Tuning an antibody Fv against a FeoA family protein

The target is a FeoA family protein from the TACK group, with the sequence: MLPLSELKQGSRGRVVSIAAGHGATRRLMEMGLIPGETVEVLSNYFGPVVVRVRGVTFALGRGLASKVLVEVIE

The starting Fv, its heavy (H:) and light (L:) chains each numbered sequentially, is: VH: EVQLVQSGAEVKKPGSSVKVSCKASGGTFSNSIISWVRQAPGQGLEWMGVIRVRNDITNYAQKFQGRVTITADESTSTAYMELSSLRSEDTAVYYCAREFVYSGEDHGPYWGQGTLVTVSS VL: NFMLTQPHSVSESPGKTVTISCTRSSGSIVTYVVQWYQQRPGSAPTTVIYENDERPSGVPDRFSGSIDSSSNSASLTISGLKTEDEADYYCQSFDTTVNVLVFGGGTKLTVL

Computed backbone of the complex, before any changes:
């Protein structure tokens, strides 16, 4: 289990938990990053982590992405 | 506490090279993403390139491709930016800025104090 | 690459509120990750807002950031202006398709 910010580009993970305060947790869950949800990492190089969740693509700053703990599922 | 300390000011002749250092403290150095940004007198901030230390992966702004090399030395926790074939328009203050791949803190990029490079004959 | 456009200068009186805009050029915006930097005369930049609306430790809560996706822009708002807020302010974002950073041209804030 590791932070979403450390998932390799092209990998998929299942959200396990969010290690953040109430505001950040609410924001992440509103984007669809909730426990049990599958996330696909489209880009993870120098800037924000670009992900796809349920067909919707969006970017997370590295700080916010680091608060999402995932289990790699390929 | 995260700190970035850059090497001292340099005066260079046209056609030469300069190598600016950026020593990082705090956090795990291999977890660093370090950008180099310059600022000519009276001008705005100009991004030059970036290194992801752990993977030794770099990317450069098109303007500097072929003249800039960014490296890192994990044993000294120091990043370097080398700019070759210097011209007078390269006179600027050069900054390093550090972010983390994984961050447990709510801080944004941390900035070095800047290094003045003057190119004159 | 896209461009980030900021007003060249803004001014406002102490105690008042100012908003500095940062407009991303035309085209589809994929990311809304914007950073804001303050640079006082003769000093290195410091981060006042990261990841759109987050404040680093030590930055007063009178600094706030926001994103308006409909206008493809970000804003830095400074309430309760103080004379020490007089500085240049830069927005910065990321072009994730080519993995580069893009800076706005900067805004000189004068506190009169």
């Amino acid at each position: 289990m590791l932070p979403l910010s450390e998932l390799k580009q092209g990998s998929r993970g299942r959200v396990v938990s969010i290690a953040a305060g109430h505001g950040a947790t609410r924001r992440l869950m509103e984007m669809g990053l909730i426990p049990g949800e599958t996330v696909e990492v489209l880009s993870n190089y120098f800037g924000p982590v670009v992900v796809r969740v349920r067909g919707v693509t969006f970017a997370l700053g590295r700080g916010l992405a680091s608060k999402v703990l995932v289990e790699v599922i390929e | 506490e995260v700190q970035l300390v850059q090497s001292g000011a340099e005066v260079k002749k046209p056609g030469s090279s300069v190598k600016v250092s950026c020593k990082a403290s705090g956090g795990t150095f291999s977890n660093s993403i370090i950008s180099w940004v310059r600022q000519a007198p009276g001008q705005g901030l100009e991004w030059m390139g970036v290194i992801r230390v752990r993977n030794d992966i770099t990317n450069y702004a098109q303007k500097f491709q072929g003249r800039v090399t960014i490296t890192a030395d994990e044993s000294t926790s120091t990043a370097y930016m080398e700019l070759s074939s210097l011209r007078s328009e390269d006179t600027a203050v050069y900054y390093c800025a550090r972010e983390f791949v994984y961050s447990g803190e709510d801080h944004g990029p941390y900035w070095g104090q800047g290094t003045l490079v003057t190119v004159s004959s | 690459n896209f461009m980030l456009t900021q007003p060249h200068s803004v001014s406002e009186s102490p105690g008042k509120t100012v908003t500095i805009s940062c407009t991303r050029s035309s085209g589809s915006i994929v990311t809304y990750v914007v950073q804001w930097y303050q640079q006082r005369p003769g000093s290195a930049p410091t981060t006042v807002i990261y990841e759109n609306d987050e404040r680093p430790s030590g930055v007063p809560d009178r600094f706030s950031g926001s994103i308006d996706s409909s206008s493809n822009s970000a804003s830095l708002t400074i309430s309760g202006l103080k004379t020490e807020d007089e500085a240049d302010y830069y927005c910065q974002s990321f072009d994730t398709t080519v993995n580069v950073l893009v800076f706005g041209g900067g805004t000189k804030l004068t506190v009169l």

Every structure and every effect on binding described here is a computed prediction rather than a measurement.

1. Per the model, L:p.Glu51His probably impairs recognition of the target severely. In the starting design, L:Glu51 of CDR-L2 rests against target Gly61 and hydrogen-bonds to the backbone of Arg62, Gly63 and Leu64. These target residues begin a helix, where exposed backbone NH groups make good partners for a carboxylate. Histidine lacks the negative charge and presumably cannot cap the helix in the same way. The mutant has no reliable bound structure, and the starting design remains the running best.

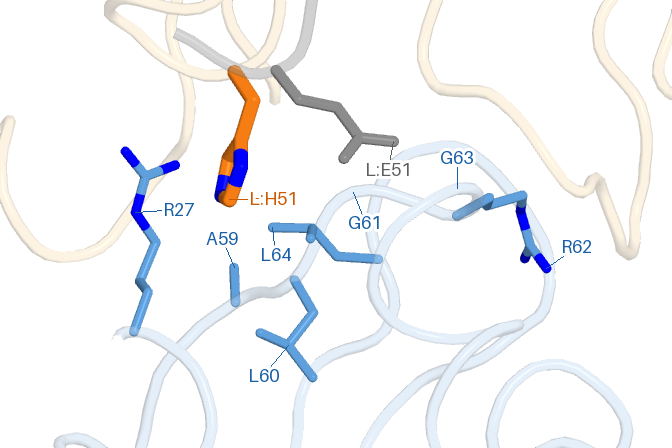
The site of L:p.Glu51His, with the old side chain in gray, the new one in orange and target residues, including Gly61 to Leu64, in blue. Dashes in these pictures mark polar contacts in a single prediction; a bond that most other predictions lack is treated as absent in the text.

2. Carrying H:p.Arg52Gln, the binder is expected to attach to the target less firmly. H:Arg52, in CDR-H2, hydrogen-bonds to the backbone of target Asn44 and Tyr45 and lies against Phe46. It also sits near the positive charge of target Arg62, so a neutral replacement might look attractive. Yet with glutamine the binder cannot be placed with confidence, which suggests that arginine's reach and hydrogen bonding outweigh any repulsion.

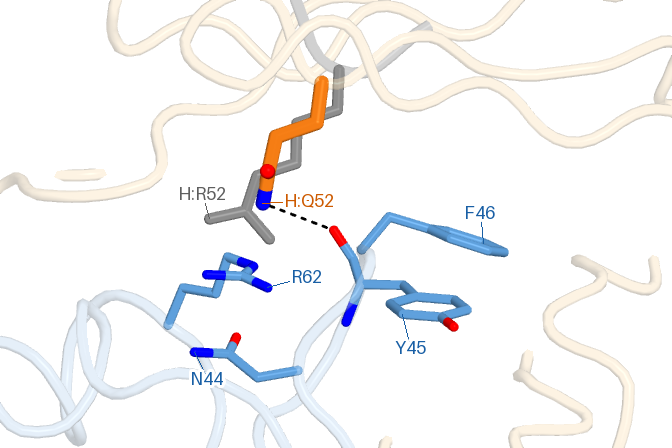
H:p.Arg52Gln beside target Asn44, Tyr45, Phe46 and Arg62.

3. Next to the running best, the H:p.Ile33Leu mutant is predicted to bind the target far worse. H:Ile33, in CDR-H1, touches both Phe46 and Arg62 of the target. Leucine is just as large and similarly hydrophobic, but it branches one carbon farther from the backbone. Shape may therefore matter here, although the mutant yields no trustworthy complex in which to check the idea.

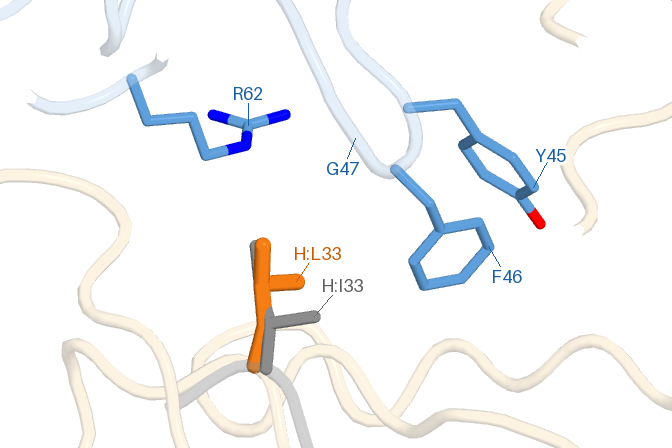
H:p.Ile33Leu with target Tyr45, Phe46, Gly47 and Arg62.

4. For the H:p.Ser103Glu mutant, predicted binding to the target deteriorates. H:Ser103, in CDR-H3, makes a backbone hydrogen bond to Ser66 in a target helix, whereas glutamate finds no lasting contact. Even a backbone bond can depend on the side chain: a small serine plausibly lets the loop settle against the helix in a way that a larger residue does not.

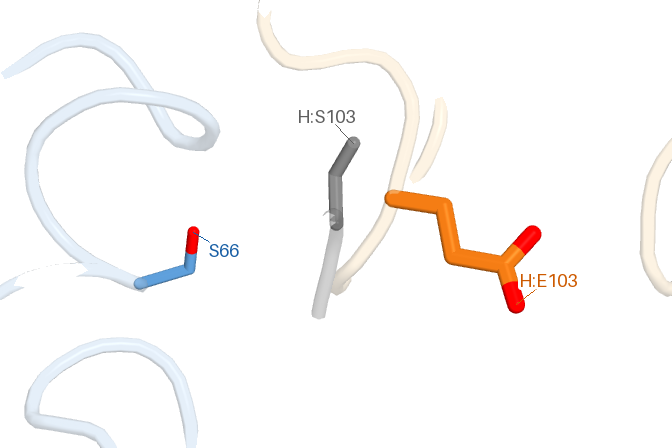
H:p.Ser103Glu near target Ser66.

5. With H:p.Ile33Trp, modelled binding weakens. Tryptophan keeps the contacts with target Phe46 and Arg62 and adds Gly47, but the packing around it changes. Target Phe46 gains L:Phe94 and L:Leu101 as partners while losing H:Arg52, H:Ile57 and H:Asn59. The bulky indole seems to displace that ring from CDR-H2 toward the light chain, and the new contacts apparently do not repay the loss.

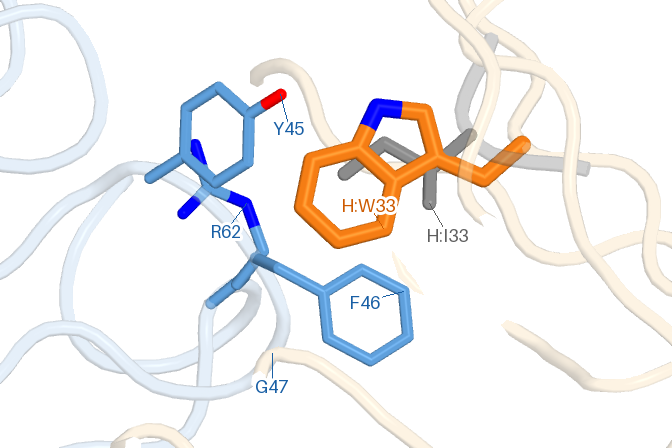
H:p.Ile33Trp among target Tyr45, Phe46, Gly47 and Arg62.

6. Per the model, H:p.Ile57Leu probably leaves recognition of the target intact. Isoleucine at this CDR-H2 position leans on target Phe46, and leucine reaches both Phe46 and its neighbor Tyr45. Either aliphatic side chain is a reasonable partner for these aromatic rings. The added contact brings no clear advantage in this comparison, so the change is not kept.

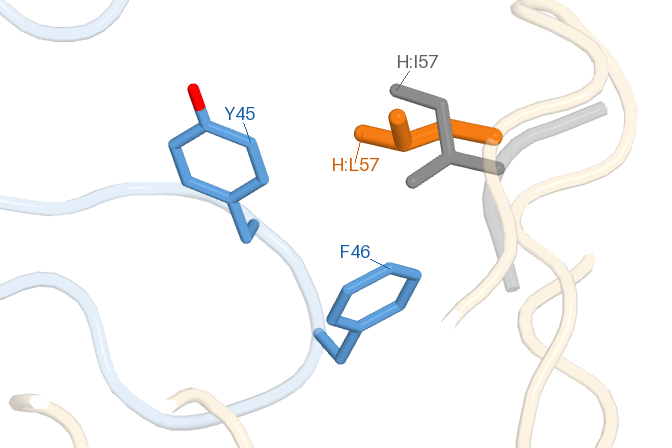
H:p.Ile57Leu next to target Tyr45 and Phe46.

7. Carrying L:p.Asn99Gln, the binder is predicted to attach to the target more firmly. L:Asn99, in CDR-L3, lies against target Tyr45 and Phe46. Glutamine stays on Phe46 and forms a hydrogen bond to Ser43 in the adjoining strand, while L:Phe94 also comes into contact with Phe46. The likely explanation is reach, since an extra methylene carries the same amide group to a new partner. This mutant becomes the running best.

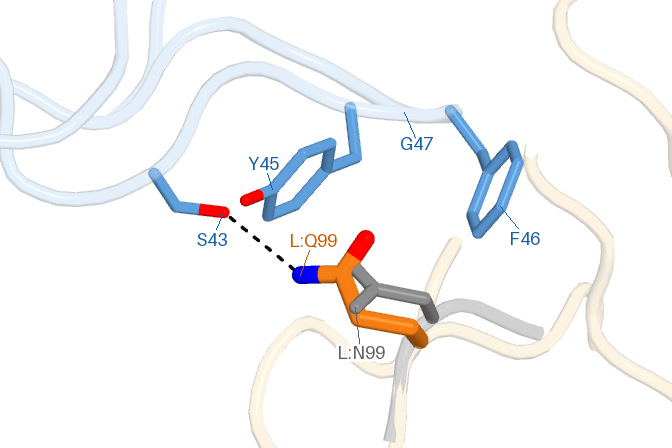
L:p.Asn99Gln with target Ser43, Tyr45, Phe46 and Gly47.

8. Next to the running best, the L:p.Val30Tyr mutant is computed to bind the target about equally well. L:Val30, in CDR-L1, sits against Thr57 and Phe58 on a target strand, while tyrosine only grazes Ala59. Elsewhere, H:His107 meets target Gly63, and L:Phe94 lets go of target Phe46. These gains and losses may roughly cancel, and valine stays.

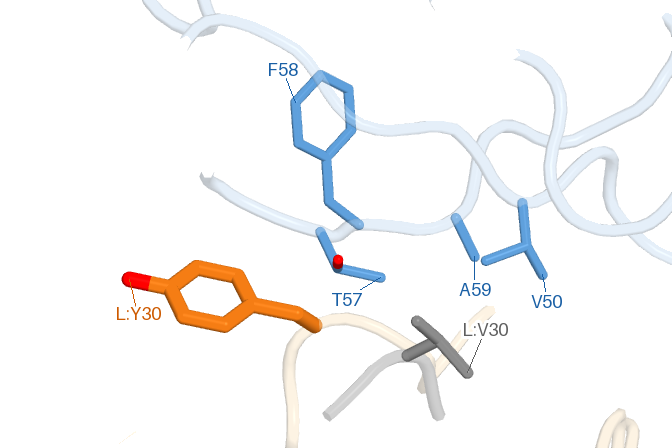
L:p.Val30Tyr near target Val50, Thr57, Phe58 and Ala59.

9. For the H:p.Thr58Gly mutant, binding to the target is expected to deteriorate. Threonine at this CDR-H2 position only brushes target Phe46, as glycine does Tyr45, so the neighbors are more informative. H:Arg52, H:Ile57 and H:Asn59 all lose their packing against Phe46, which instead meets H:Trp47 and L:Leu101, and H:Ile57 gains a backbone hydrogen bond to target Tyr45. Glycine's flexibility may unsettle the segment that holds the ring. A residue can matter while scarcely touching the target.

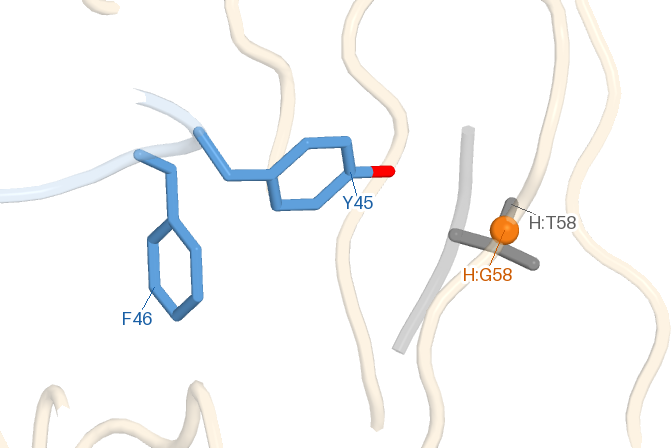
H:p.Thr58Gly beside target Tyr45 and Phe46.

10. With H:p.Arg52Thr, predicted binding weakens sharply. In the running best, H:Arg52 hydrogen-bonds to the backbone of target Tyr45 and lies along both Tyr45 and Phe46. Threonine can also donate a hydrogen bond, but its short, branched side chain probably cannot span the distance to this loop. No dependable bound arrangement emerges for the mutant.

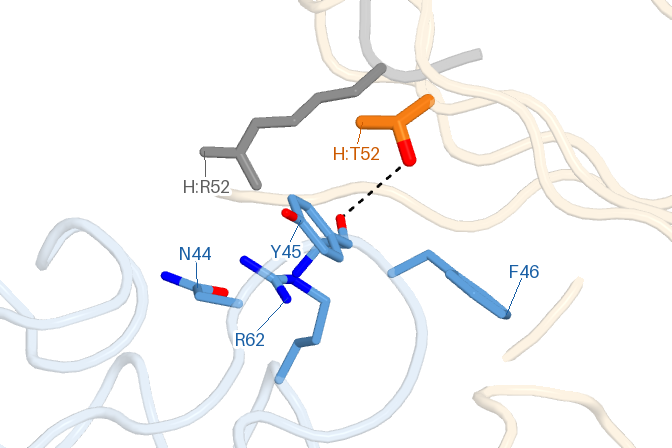
H:p.Arg52Thr with target Asn44 to Phe46 and Arg62.

11. Per the model, H:p.Arg52Ser probably impairs recognition of the target greatly. The binder's position again becomes uncertain, leaving no new contacts to compare with arginine's hold on target Tyr45 and Phe46. Serine is unbranched, so threonine's branching is unlikely to be the whole story. Both short residues fare worse against their parent than glutamine does against its own, and all lack arginine's guanidinium group.

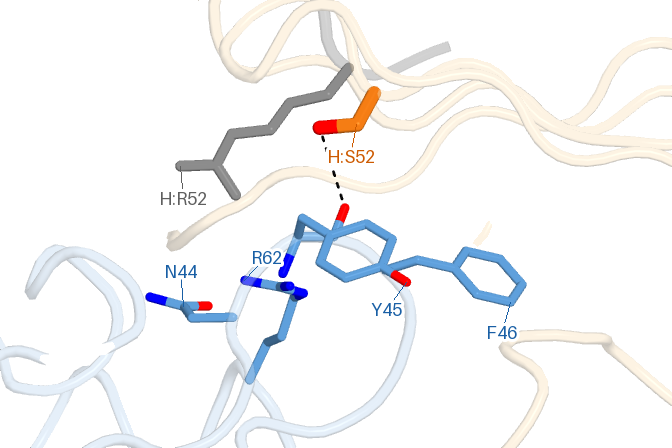
H:p.Arg52Ser near target Asn44, Tyr45, Phe46 and Arg62.

12. Carrying L:p.Glu51Ser, the binder is expected to attach to the target less firmly. Glutamate in the running best fits against target Gly61 and Gly63 and hydrogen-bonds to the backbone of Gly63 and Leu64. Serine merely skims the stretch from Gly61 to Leu64, and those bonds disappear. It seems small enough to be accommodated, but without the length or charge to cap the helix.

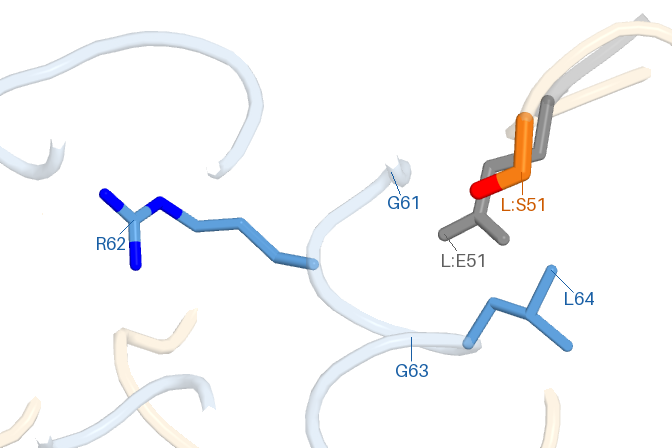
L:p.Glu51Ser facing target Gly61, Arg62, Gly63 and Leu64.

13. Next to the running best, which now includes L:Gln99, the H:p.Ile57Leu mutant is predicted to bind the target better. Isoleucine and leucine both touch target Tyr45 and Phe46 here, so the contacts do not explain the gain. The same change is neutral in mutant 6, which has L:Asn99. Leucine may fit better once glutamine engages the same part of the target, though variation between predictions could also contribute. The change joins L:p.Asn99Gln in the running best.

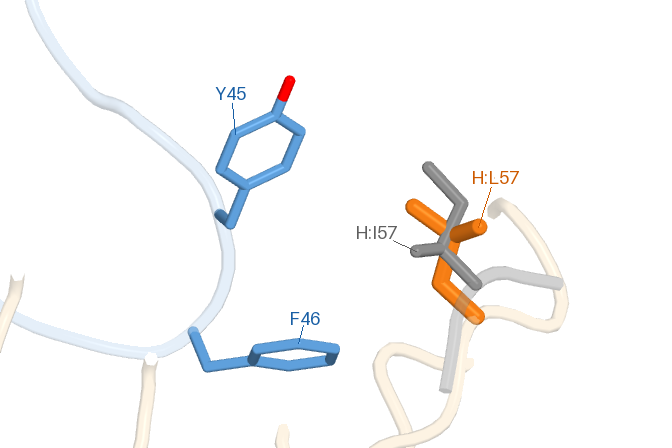
H:p.Ile57Leu alongside target Tyr45 and Phe46.

14. For the H:p.Arg52Leu mutant, computed binding to the target deteriorates steeply, and no convincing complex forms. Leucine could in principle replace arginine's nonpolar contact with target Phe46 while removing the charge near Arg62. Its side chain cannot, however, hydrogen-bond to the Tyr45 backbone. Together with glutamine, threonine and serine, it suggests that this site needs both length and a strong hydrogen-bond donor at the tip.

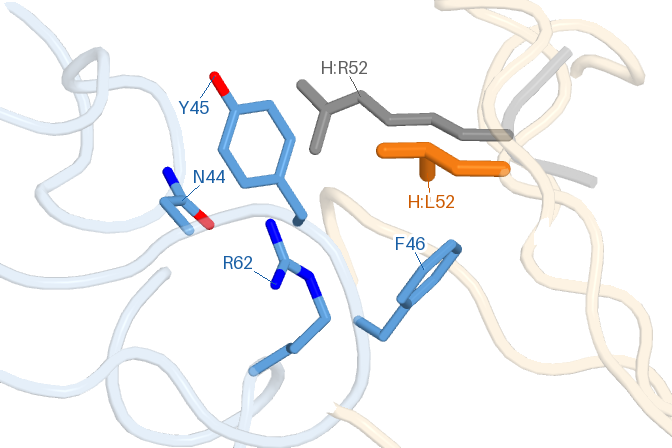
H:p.Arg52Leu among target Asn44, Tyr45, Phe46 and Arg62.

15. With L:p.Asp53Val, modelled binding holds steady. L:Asp53, in CDR-L2, forms a salt bridge with target Arg27 in the starting design, but in the running best it makes only glancing contact, as does valine. The charge therefore appears dispensable at this stage, perhaps because neighboring L:Glu54 can pair with Arg27. The change is not carried forward.

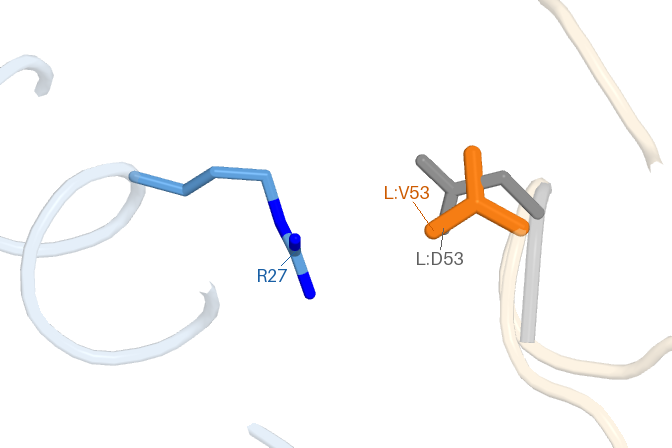
L:p.Asp53Val next to target Arg27.

16. Per the model, L:p.Glu51Arg probably impairs recognition of the target drastically. The change removes the carboxylate that bonds to the backbone of target Gly63 and Leu64, and the binder no longer has a well-defined position. Arginine brings bulk, positive charge and hydrogen-bond donors to a helix end that favors acceptors. Crowding would also help explain why arginine and histidine both cost more than the small serine.

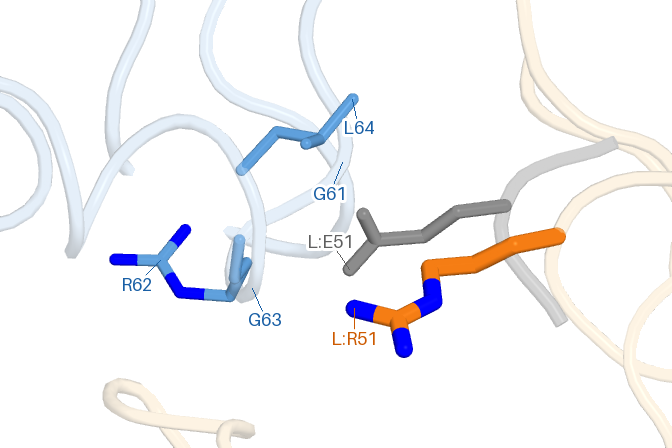
L:p.Glu51Arg with target Gly61 to Leu64.

17. Carrying H:p.Ser103Asn, the binder is predicted to attach to the target less firmly. The backbone hydrogen bond to target Ser66 goes, and asparagine makes no consistent contact in its place. The effect spreads: H:Val101 loses its backbone bond to target Arg62, H:Tyr102 leaves target Pro3, and H:Arg54 loses a salt bridge with target Glu6. Since neutral asparagine and charged glutamate both do harm, size or loop geometry is a likelier cause than charge.

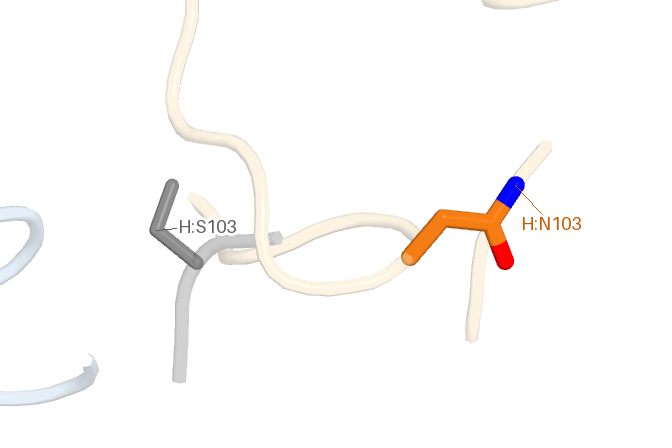
H:p.Ser103Asn, with the old binder overlaid on the new pose and no target residue near enough to draw.

18. Next to the running best, the L:p.Leu101Phe mutant is expected to bind the target better. Leucine at this CDR-L3 position has no stable contact with the target, whereas phenylalanine reaches target Phe46. H:Ser103 also gains a contact with target Arg62. The larger aromatic side chain probably completes the pocket around Phe46. In mutants 5 and 9, contact from this position comes at the expense of CDR-H2 packing, but here that packing survives. The change is kept.

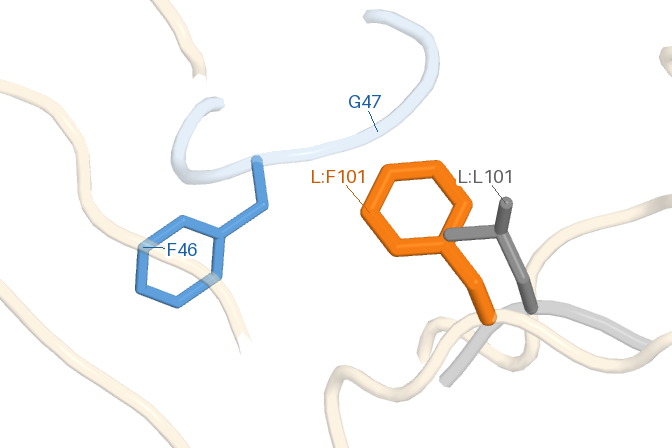
L:p.Leu101Phe beside target Phe46 and Gly47.

The best design overall combines L:p.Asn99Gln, H:p.Ile57Leu and L:p.Leu101Phe. It is predicted to bind far better than the starting Fv, and its interface is modelled with confidence.

Its sequence is: VH: EVQLVQSGAEVKKPGSSVKVSCKASGGTFSNSIISWVRQAPGQGLEWMGVIRVRNDLTNYAQKFQGRVTITADESTSTAYMELSSLRSEDTAVYYCAREFVYSGEDHGPYWGQGTLVTVSS VL: NFMLTQPHSVSESPGKTVTISCTRSSGSIVTYVVQWYQQRPGSAPTTVIYENDERPSGVPDRFSGSIDSSSNSASLTISGLKTEDEADYYCQSFDTTVQVFVFGGGTKLTVL

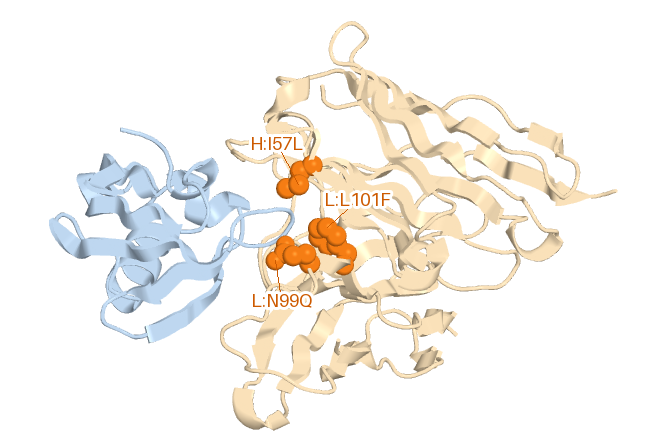
The whole final complex, with the target in pale blue, the binder in pale orange and the side chains that differ from the start as orange spheres.

The predictions favor, above all, a binder that surrounds target Phe46 from both sides. H:Ile33, H:Val50, H:Arg52, H:Leu57 and H:Asn59 form the heavy-chain wall, and L:Phe94, L:Gln99 and L:Phe101 form the light-chain wall. Every retained change lies here: an aliphatic leucine against target Tyr45 and Phe46, an aromatic ring that reaches Phe46, and an amide long enough to bond to Ser43.

They also favor polar groups matched to the target's backbone. H:Arg52 supplies a long donor for the loop at Tyr45, despite the like charge nearby, and L:Glu51 supplies an acidic acceptor for the helix start at Gly63 and Leu64. A small serine at H:103 appears to keep CDR-H3 seated against target Arg62 and Ser66, with H:Tyr102 covering Pro3 and Glu6. L:Glu54 offers a negative charge to target Arg27, while L:30 and L:53 each tolerate the one replacement tried.

The changes to avoid, by these predictions, are replacing H:Arg52 or L:Glu51, enlarging H:Ser103, reshaping or enlarging H:Ile33, and putting glycine at H:58. New contacts around target Phe46 seem to help when they add to the existing CDR-H2 packing, and not when they replace it.